Designing a nanobody against a DUF2007 domain

Greasy side chains gain from being buried, while polar groups pay for burial unless they find a new hydrogen-bonding partner. A binder must satisfy both at this site on a DUF2007 domain-containing protein from Rikenellaceae, where hydrophobic helix residues lie beside a strand and loops carrying acidic groups. Every structure and binding effect here is computed from modelled interfaces, not measured.

The target sequence: MKVVQKFDNAISANICKGVLEENGVPAFVLGENLVWSTGAVNTDLVSIEVVVDDSLYDEAMRILGSEPSGQEIRQN

The starting nanobody: QVQLQESGGGLVQAGGSLRLSCAVSGISSSPFFSYWYRQAPGKQRELVAIIFRGVPPYYADSAKGRFTISRDNTKNTVYLQMDNLKPEDTAVYYCNALYRGDSYWGQGTQVTVSS

Structure prediction before any mutation:
């Protein structure tokens, strides 16, 4: 397992996982339970990670670094 | 080099509106996570909203129904539209971007809501 991205909140981590899985890459959120256990934990650095299989790391990074092709998203 | 510049803060009466802007430079046409955070005096910084790609935005409970995060890809600018402002919304607002594993922050913009 390799870490594709680190987050300070579970919401962003699950968004990241959802994008990867929507594109066929299984992903897992690690460290979410530490945030759940108490609000007293000050995470000076990193607390929540999204991981993928080592063989899928390059594919995962490619997916996260590109906009969906042919999709029109409302813009301001 | 990635840089974020907030603008649009100021003094507003309760019930009023403000639109914050976060101009992002130094990122190519790649998607990045964008955030608005805020910090009131004597309080911890709190997440307000998240936008990433075409995923529906996330809002903290305190912001739902009143604030709208959006992105203009042609200007590479992230916005926070804040409506029906309340004195408890008074804080320094920060934009934040997560790009290629690194976190980038703006300098913050003050929002003050008078009763």
């Amino acid at each position: 397992m390799k870490v594709v991205q680190k987050f300070d909140n579970a919401i962003s981590a699950n968004i990241c996982k959802g994008v990867l899985e929507e594109n066929g890459v299984p992903a897992f959120v690690l460290g979410e339970n530490l945030v759940w256990s108490t609000g007293a934990v000050n995470t000076d650095l990193v607390s929540i990670e999204v991981v993928v299989d080592d063989s899928l790391y390059d594919e995962a990074m490619r997916i996260l670094g590109s906009e969906p092709s042919g999709q029109e998203i409302r813009q301001n | 080099q990635v840089q974020l510049q907030e603008s649009g803060g100021g003094l507003v009466q309760a019930g009023g509106s403000l639109r914050l802007s976060c101009a992002v430079s130094g990122i190519s046409s790649s998607p990045f996570f964008s955030y608005w955070y805020r910090q009131a005096p004597g309080k911890q910084r709190e997440l307000v909203a998240i936008i990433f790609r075409g995923v529906p935005p996330y809002y903290a409970d305190s912001a739902k129904g009143r604030f709208t995060i959006s992105r203009d890809n042609t200007k590479n600018t992230v916005y926070l539209q804040m409506d029906n402002l309340k004195p408890e919304d008074t804080a320094v607002y920060y934009c934040n971007a997560l790009y290629r594993g690194d976190s980038y922050w703006g300098q913050g913009t003050q929002v003050t809501v008078s009763s």

Numbering is sequential along each chain, not by an antibody scheme. Substitutions are always in the nanobody, and each design is built on and compared with the best so far, the incumbent.

What do Ser29→Leu, Ser30→Pro and Tyr35→Phe do in CDR1? Prediction: the design comes out behind. Tyr35 hydrogen-bonds to the target's Ser12, which phenylalanine cannot do, while the two serines hardly engage the target. The variant has no reliable pose, so the cause stays open.

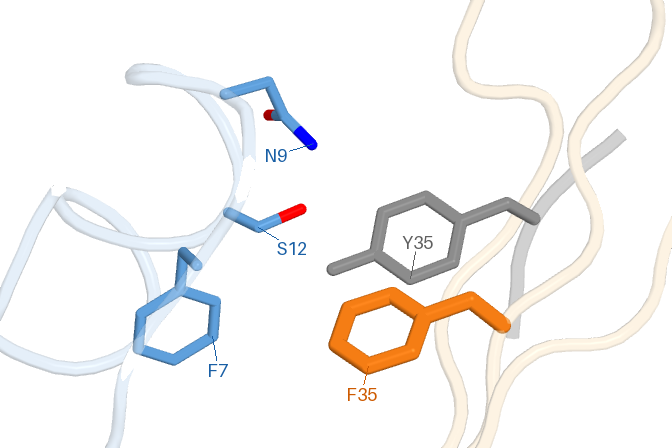
Tyr35→Phe beside the target's Phe7, Asn9 and Ser12, with the old side chain gray, the new one orange and target residues blue. Throughout, dashed lines are the polar contacts of just the one model drawn; the text counts only contacts that most of the models share.

How about Tyr99→Trp and Ser103→Ile in CDR3? Prediction: this pair falls behind. Neither original residue holds a steady contact, and the model cannot place the variant with confidence, so contacts offer no explanation.

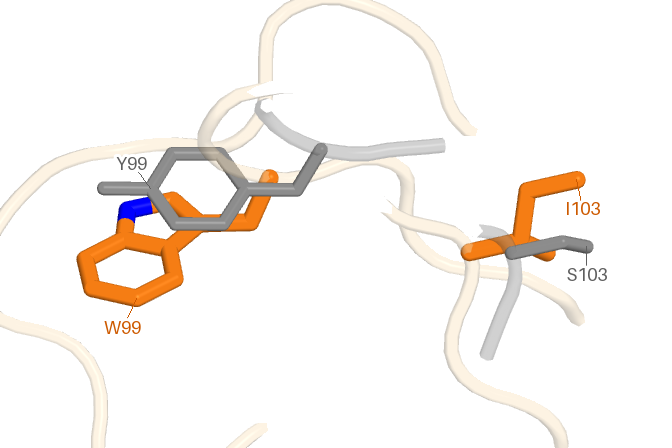
Tyr99→Trp and Ser103→Ile overlaid on the incumbent's pose, with no target residue near enough to draw.

What if CDR1 takes Ser30→Tyr and Pro31→Glu, and CDR2 takes Phe52→Met and Tyr58→His? Prediction: it lands far behind. In the incumbent, Phe52 lies against the target's Ile15, Val19 and Leu64, Tyr58 against Ile11, and Pro31 against Gly65 through Glu67. Weaker hydrophobic packing and an acid near Glu67 are plausible costs, though no dependable pose confirms them.

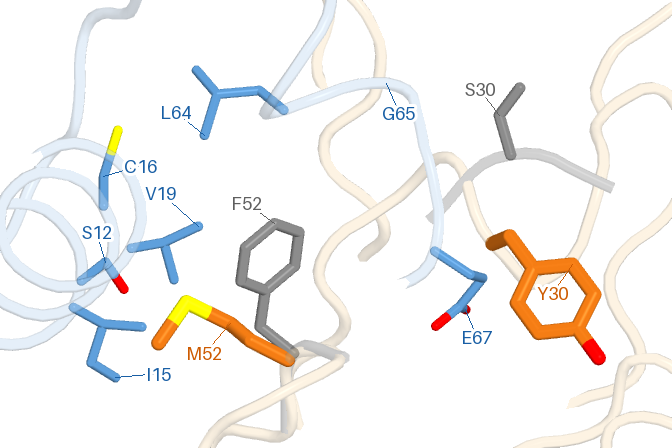
Phe52→Met and Ser30→Tyr overlaid on the incumbent's pose, near the target's Ile15, Val19, Leu64 and Gly65.

Where does Pro31→Ser in CDR1 lead, with Arg53→Tyr and Pro57→Gln in CDR2? Prediction: behind the incumbent. Arg53 hydrogen-bonds to the target backbone at Ile63 and Ser66, a job that may suit its long, donor-rich side chain better than tyrosine. The new pose is uncertain.

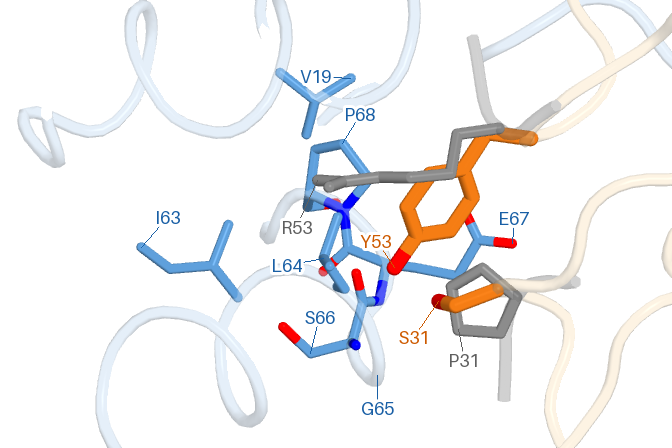
Pro31→Ser and Arg53→Tyr overlaid on the incumbent's pose, by the target's Val19 and Ile63 through Pro68.

What comes of one change per loop, Phe33→Asp, Arg53→Leu and Leu98→Tyr? Prediction: the design trails by a wide margin. Phe33 nestles among the target's Phe7, Ser12, Ile15 and Cys16, where a charge should be costly to bury. Leucine also lacks Arg53's donors, and Leu98's spot against the target's Gln5 and Phe7 receives a bulkier group. With no settled pose, these remain suspicions.

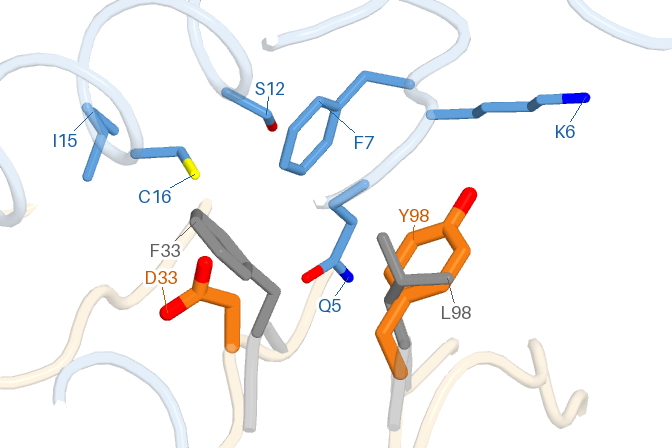
Phe33→Asp and Leu98→Tyr overlaid on the incumbent's pose, near the target's Gln5, Phe7, Ile15 and Cys16.

How does Tyr35→Phe fare alongside Gly54→Leu in CDR2? Prediction: it comes out behind. The hydroxyl that reaches the target's Ser12 is removed, and Gly54, which has no steady contact, gives up its flexibility. The geometry is too uncertain to blame either.

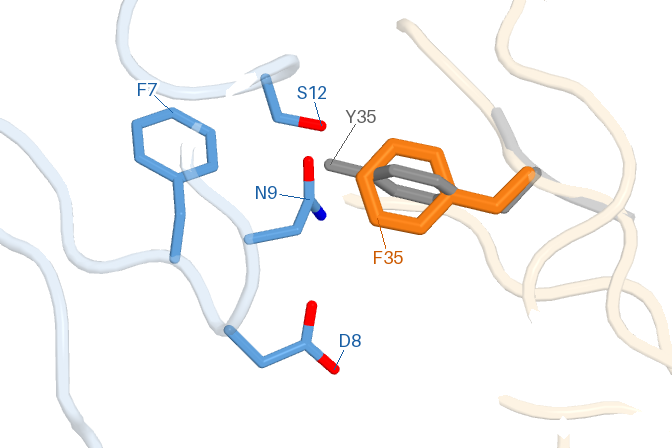
Tyr35→Phe overlaid on the incumbent's pose, beside the target's Phe7, Asp8, Asn9 and Ser12.

And Gly54→Asn with Pro57→Gly, both in CDR2? Prediction: the incumbent stays ahead. Neither position touches the target consistently, and no clear pose emerges. Glycine and proline strongly influence backbone shape, so the effect may be indirect.

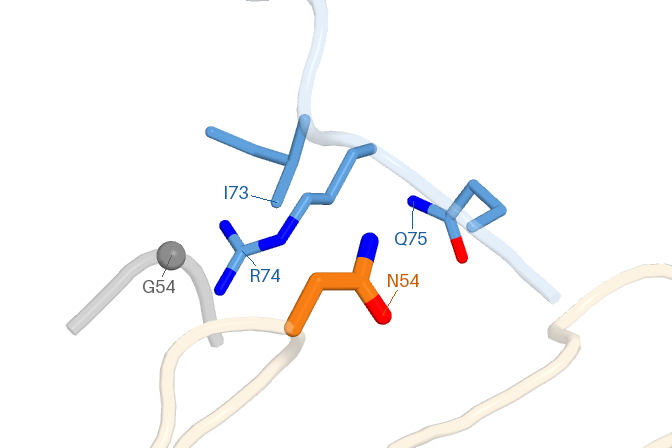
Gly54→Asn overlaid on the incumbent's pose, near the target's Ile73, Arg74 and Gln75.

What happens with Phe33→Ile and Tyr35→Leu in CDR1, plus Ile50→Asp and Tyr58→Trp in CDR2? Prediction: the combination finishes behind. All four originals touch the target's first helix, with Ile50 and Tyr58 on Ile11. Aspartate looks ill suited to that greasy neighbour, but the variant's placement is unresolved.

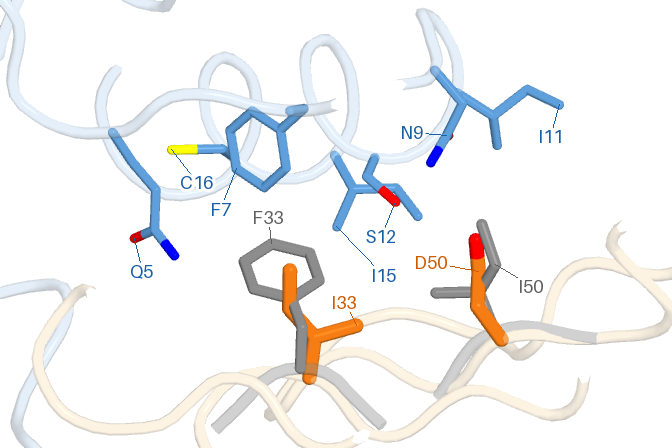
Phe33→Ile and Ile50→Asp overlaid on the incumbent's pose, around the target's Phe7, Ile11, Ser12 and Ile15.

What about Pro31→Gly in CDR1, with Asn96→Glu, Leu98→Ala and Ser103→Ile in CDR3? Prediction: this design comes out ahead and becomes the incumbent. The pose shifts. Gly31 makes a backbone hydrogen bond to the target's Ser66, Ala98 keeps leucine's contacts with Gln5 and Phe7, and Ile103 now lies along Lys6, Phe7 and Asp8.

The framework joins in, with Tyr37 against the target's Asp8, Arg45 salt-bridging to it and Leu47 on Ile11. Those gains may outweigh Glu96's like charge near Asp8 and the lost contacts of Phe33 and Tyr35 with Ser12 and of Phe52 with Ile15. Ser103→Ile has now appeared on both sides of the comparison, so context seems to matter.

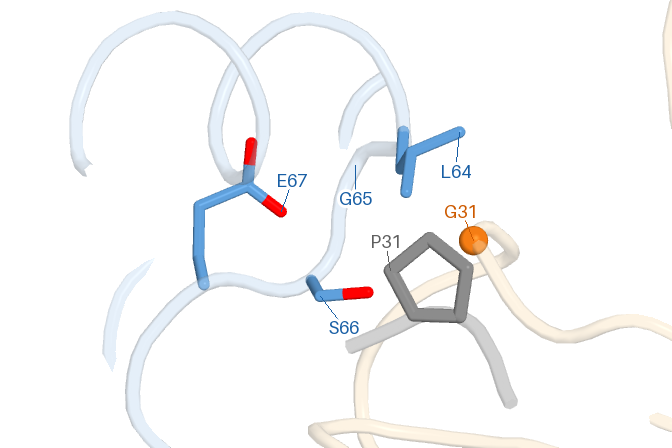
Pro31→Gly beside the target's Leu64, Gly65, Ser66 and Glu67.

What follows from Phe52→Tyr in CDR2 and Arg100→Gly in CDR3? Prediction: the pair moves ahead, and both substitutions are kept. Tyr52 stays against the target's Val19 and trades packing on Leu64 for a hydrogen bond to its backbone. Gly100 retains the backbone bond to Gln5 and replaces arginine's packing on Ser66 with a backbone bond. Either new bond could account for the gain.

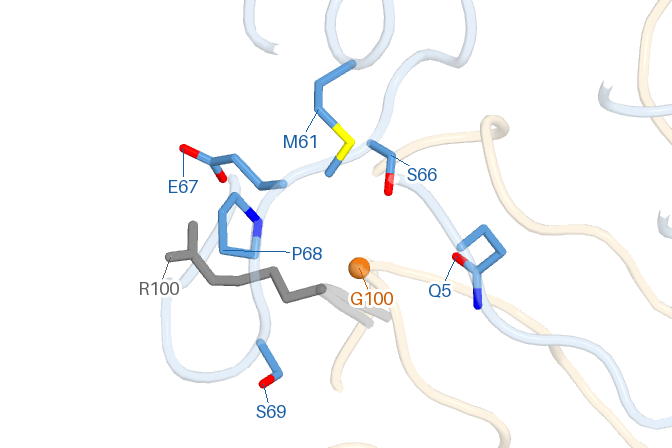
Arg100→Gly near the target's Gln5, Met61 and Ser66 through Ser69.

What do Ser29→Tyr and Tyr35→Phe do to this CDR1? Prediction: the design comes out about level, and the incumbent stays. Position 29 swaps a hydrogen bond to the target's Gly65 backbone for one to Glu67. Tyr35, by now bonded to Asp8, gives way to a ring resting on Phe7 and Ser12, while Tyr37 and Arg45 also let go of Asp8. The new contacts may offset the losses.

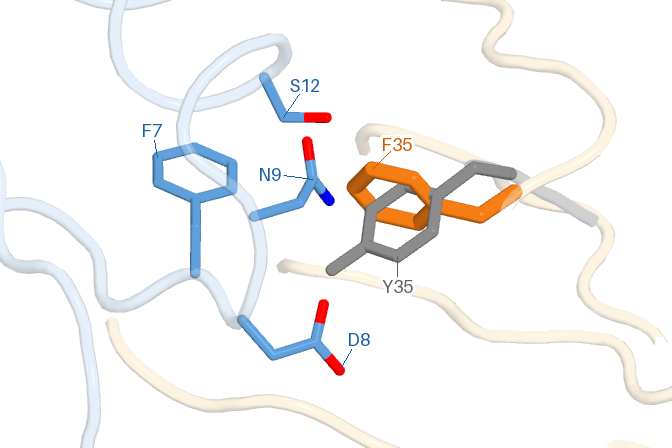
Tyr35→Phe among the target's Phe7, Asp8, Asn9 and Ser12.

How does Phe33→Ser in CDR1 combine with Ile50→Met and Arg53→Lys in CDR2? Prediction: it drops far behind. Serine loses the ring's packing on the target's Phe7, Ile15 and Cys16. Met50 keeps Ser12 and Ile15 but loses Ile11, and Lys53 merely grazes the backbone that arginine bonded at Ile63. Positive charge alone seems not to reproduce that bond.

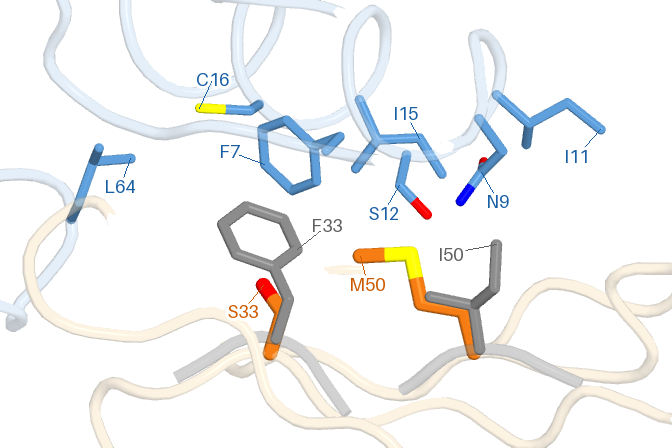
Ile50→Met and Phe33→Ser near the target's Phe7, Ile11, Ile15 and Cys16.

What of Ile50→Thr in CDR2 with Gly101→Arg in CDR3? Prediction: behind the incumbent. The smaller, more polar threonine only brushes the target's Ile11, Ser12 and Ile15. Arg101 packs against Val3 and Lys6 in place of glycine's backbone bonds to Gln5 and Lys6, and neighbouring CDR3 bonds rearrange. Looser helix packing and disturbed strand pairing could both contribute.

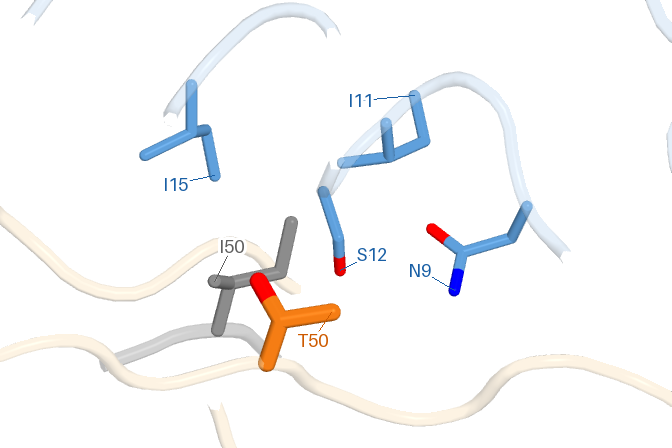
Ile50→Thr beside the target's Asn9, Ile11, Ser12 and Ile15.

Where do Arg53→Ser in CDR2 and Tyr99→Asp in CDR3 leave things? Prediction: a long way behind. The pose moves, and Ser53 bonds to the target's Glu67 and the Pro68 backbone instead of Ile63. Asp99 gives up tyrosine's packing on Ser66 and its bonds to Gln5 and the Glu67 backbone. New hydrogen bonds appear, but apparently do not replace the old ones.

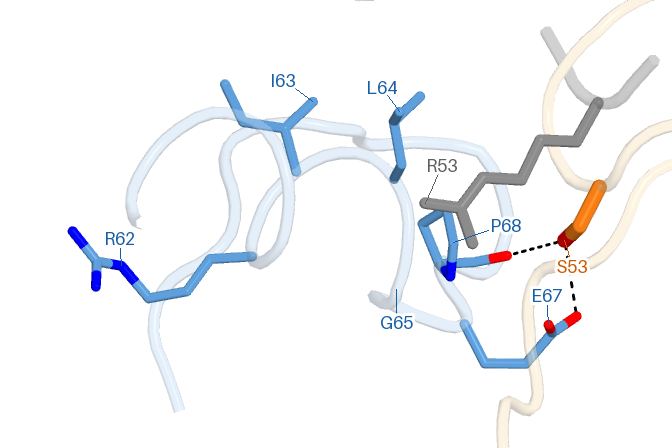
Arg53→Ser by the target's Ile63, Leu64, Glu67 and Pro68.

What is the effect of Glu96→Ser and Gly101→Lys in CDR3? Prediction: roughly a tie, so neither is kept. Serine removes the like charge near the target's Asp8, while lysine, like arginine before it, exchanges backbone bonds for packing on Val3 and Lys6. Tyr35 switches from Asp8 to Ser12, and Tyr37 leaves Asp8. Relief and loss may cancel.

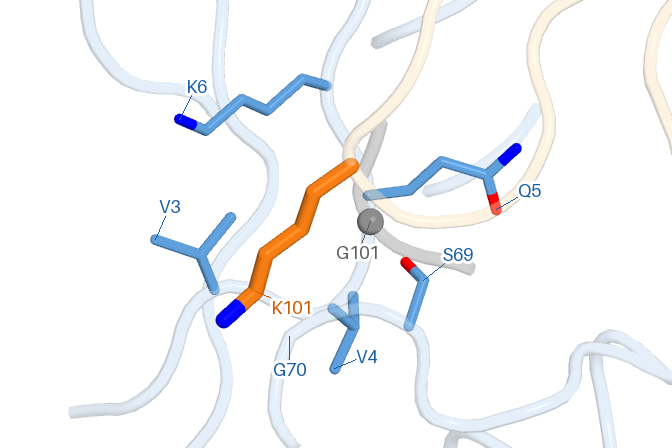
Gly101→Lys along the target's Val3 through Lys6.

How do Ser28→Thr and Tyr35→Val in CDR1 fare with Asp102→Glu in CDR3? Prediction: ahead, giving a new incumbent. Thr28 has no steady contact, and Val35 drops the bond to the target's Asp8, only skimming Asn9 and Ser12. Glu102 keeps a backbone bond to Gln5 but loses the bond to Ser69, and Ile50 slips off Ile15. These contacts do not explain the gain.

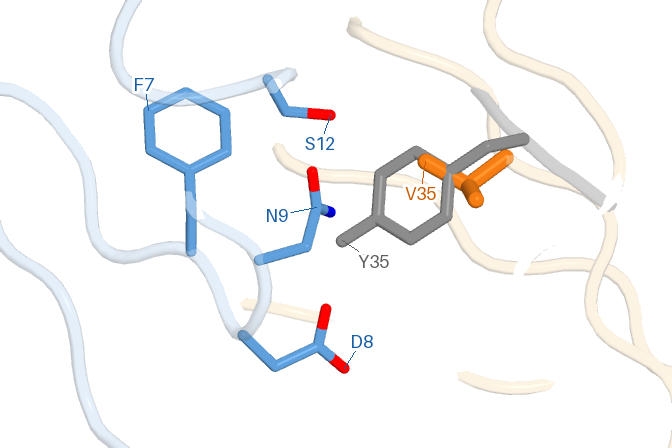
Tyr35→Val next to the target's Phe7, Asp8, Asn9 and Ser12.

What about Gly31→Val in CDR1, with Tyr52→Trp, Val55→Ile and Tyr58→Asp in CDR2? Prediction: the design falls far behind. Trp52 packs against the target's Val19 and Leu64 but lacks tyrosine's backbone bond, Ile55 moves from Ile15 to Val19, and Asp58 hardly reaches Ile11. Val31 makes no steady contact, and Tyr99 loses its hold on Gln5 and Ser66. The cost may be spread over several sites.

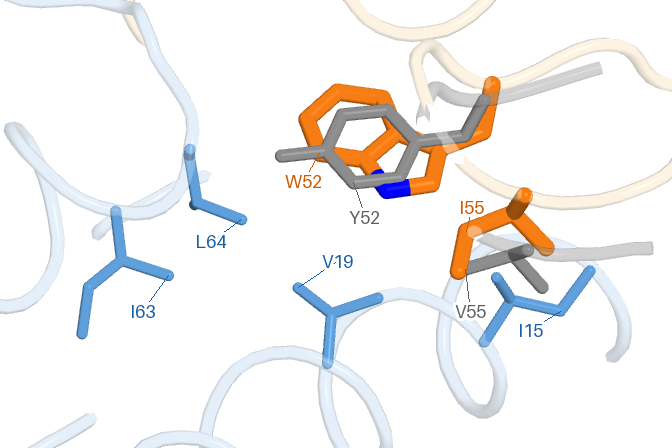
Tyr52→Trp and Val55→Ile near the target's Ile15, Val19, Ile63 and Leu64.

The best design overall carries Ser28→Thr, Pro31→Gly, Tyr35→Val, Phe52→Tyr, Asn96→Glu, Leu98→Ala, Arg100→Gly, Asp102→Glu and Ser103→Ile. It comes out far ahead of the start in the prediction, with a confidently modelled interface.

Its sequence: QVQLQESGGGLVQAGGSLRLSCAVSGITSSGFFSVWYRQAPGKQRELVAIIYRGVPPYYADSAKGRFTISRDNTKNTVYLQMDNLKPEDTAVYYCEAAYGGEIYWGQGTQVTVSS

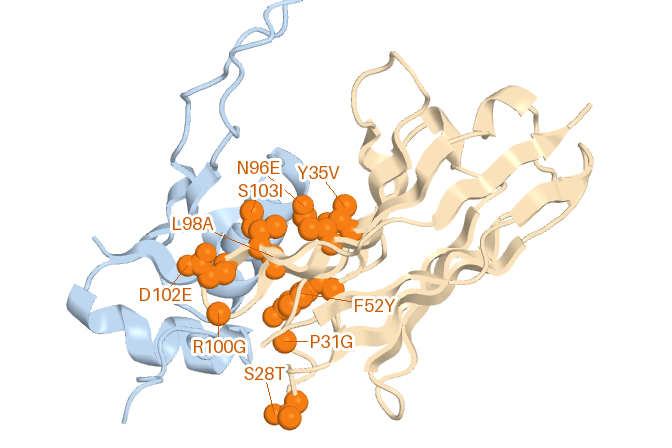
The final complex, with the target pale blue, the nanobody pale orange and side chains that differ from the start as orange spheres.

Because substitutions always came in groups, each positional preference is an inference. The predictions favor hydrophobic cover for the target's first helix and nearby Phe7: Phe33 on Phe7, Ile15 and Cys16, Ile50 and Tyr58 on Ile11, Val55 on Ile15, and Tyr52 on Val19. They also favor side chains that hydrogen-bond to the target backbone from Ile63 to Glu67, supplied by the nanobody's Ser29, Tyr52, Arg53 and Tyr99.

Along the target's strand, the favored CDR3 has small residues at 98, 100 and 101, backbone bonds to Gln5 and Lys6, and Ile103 packed alongside. Framework Tyr37 bonds to the target's Asp8 and Asn9, while nanobody position 35 need not be aromatic. The predictions argue against small polar or acidic residues at nanobody positions 33, 50 and 58, an acid at 99, and replacing Arg53, even with lysine.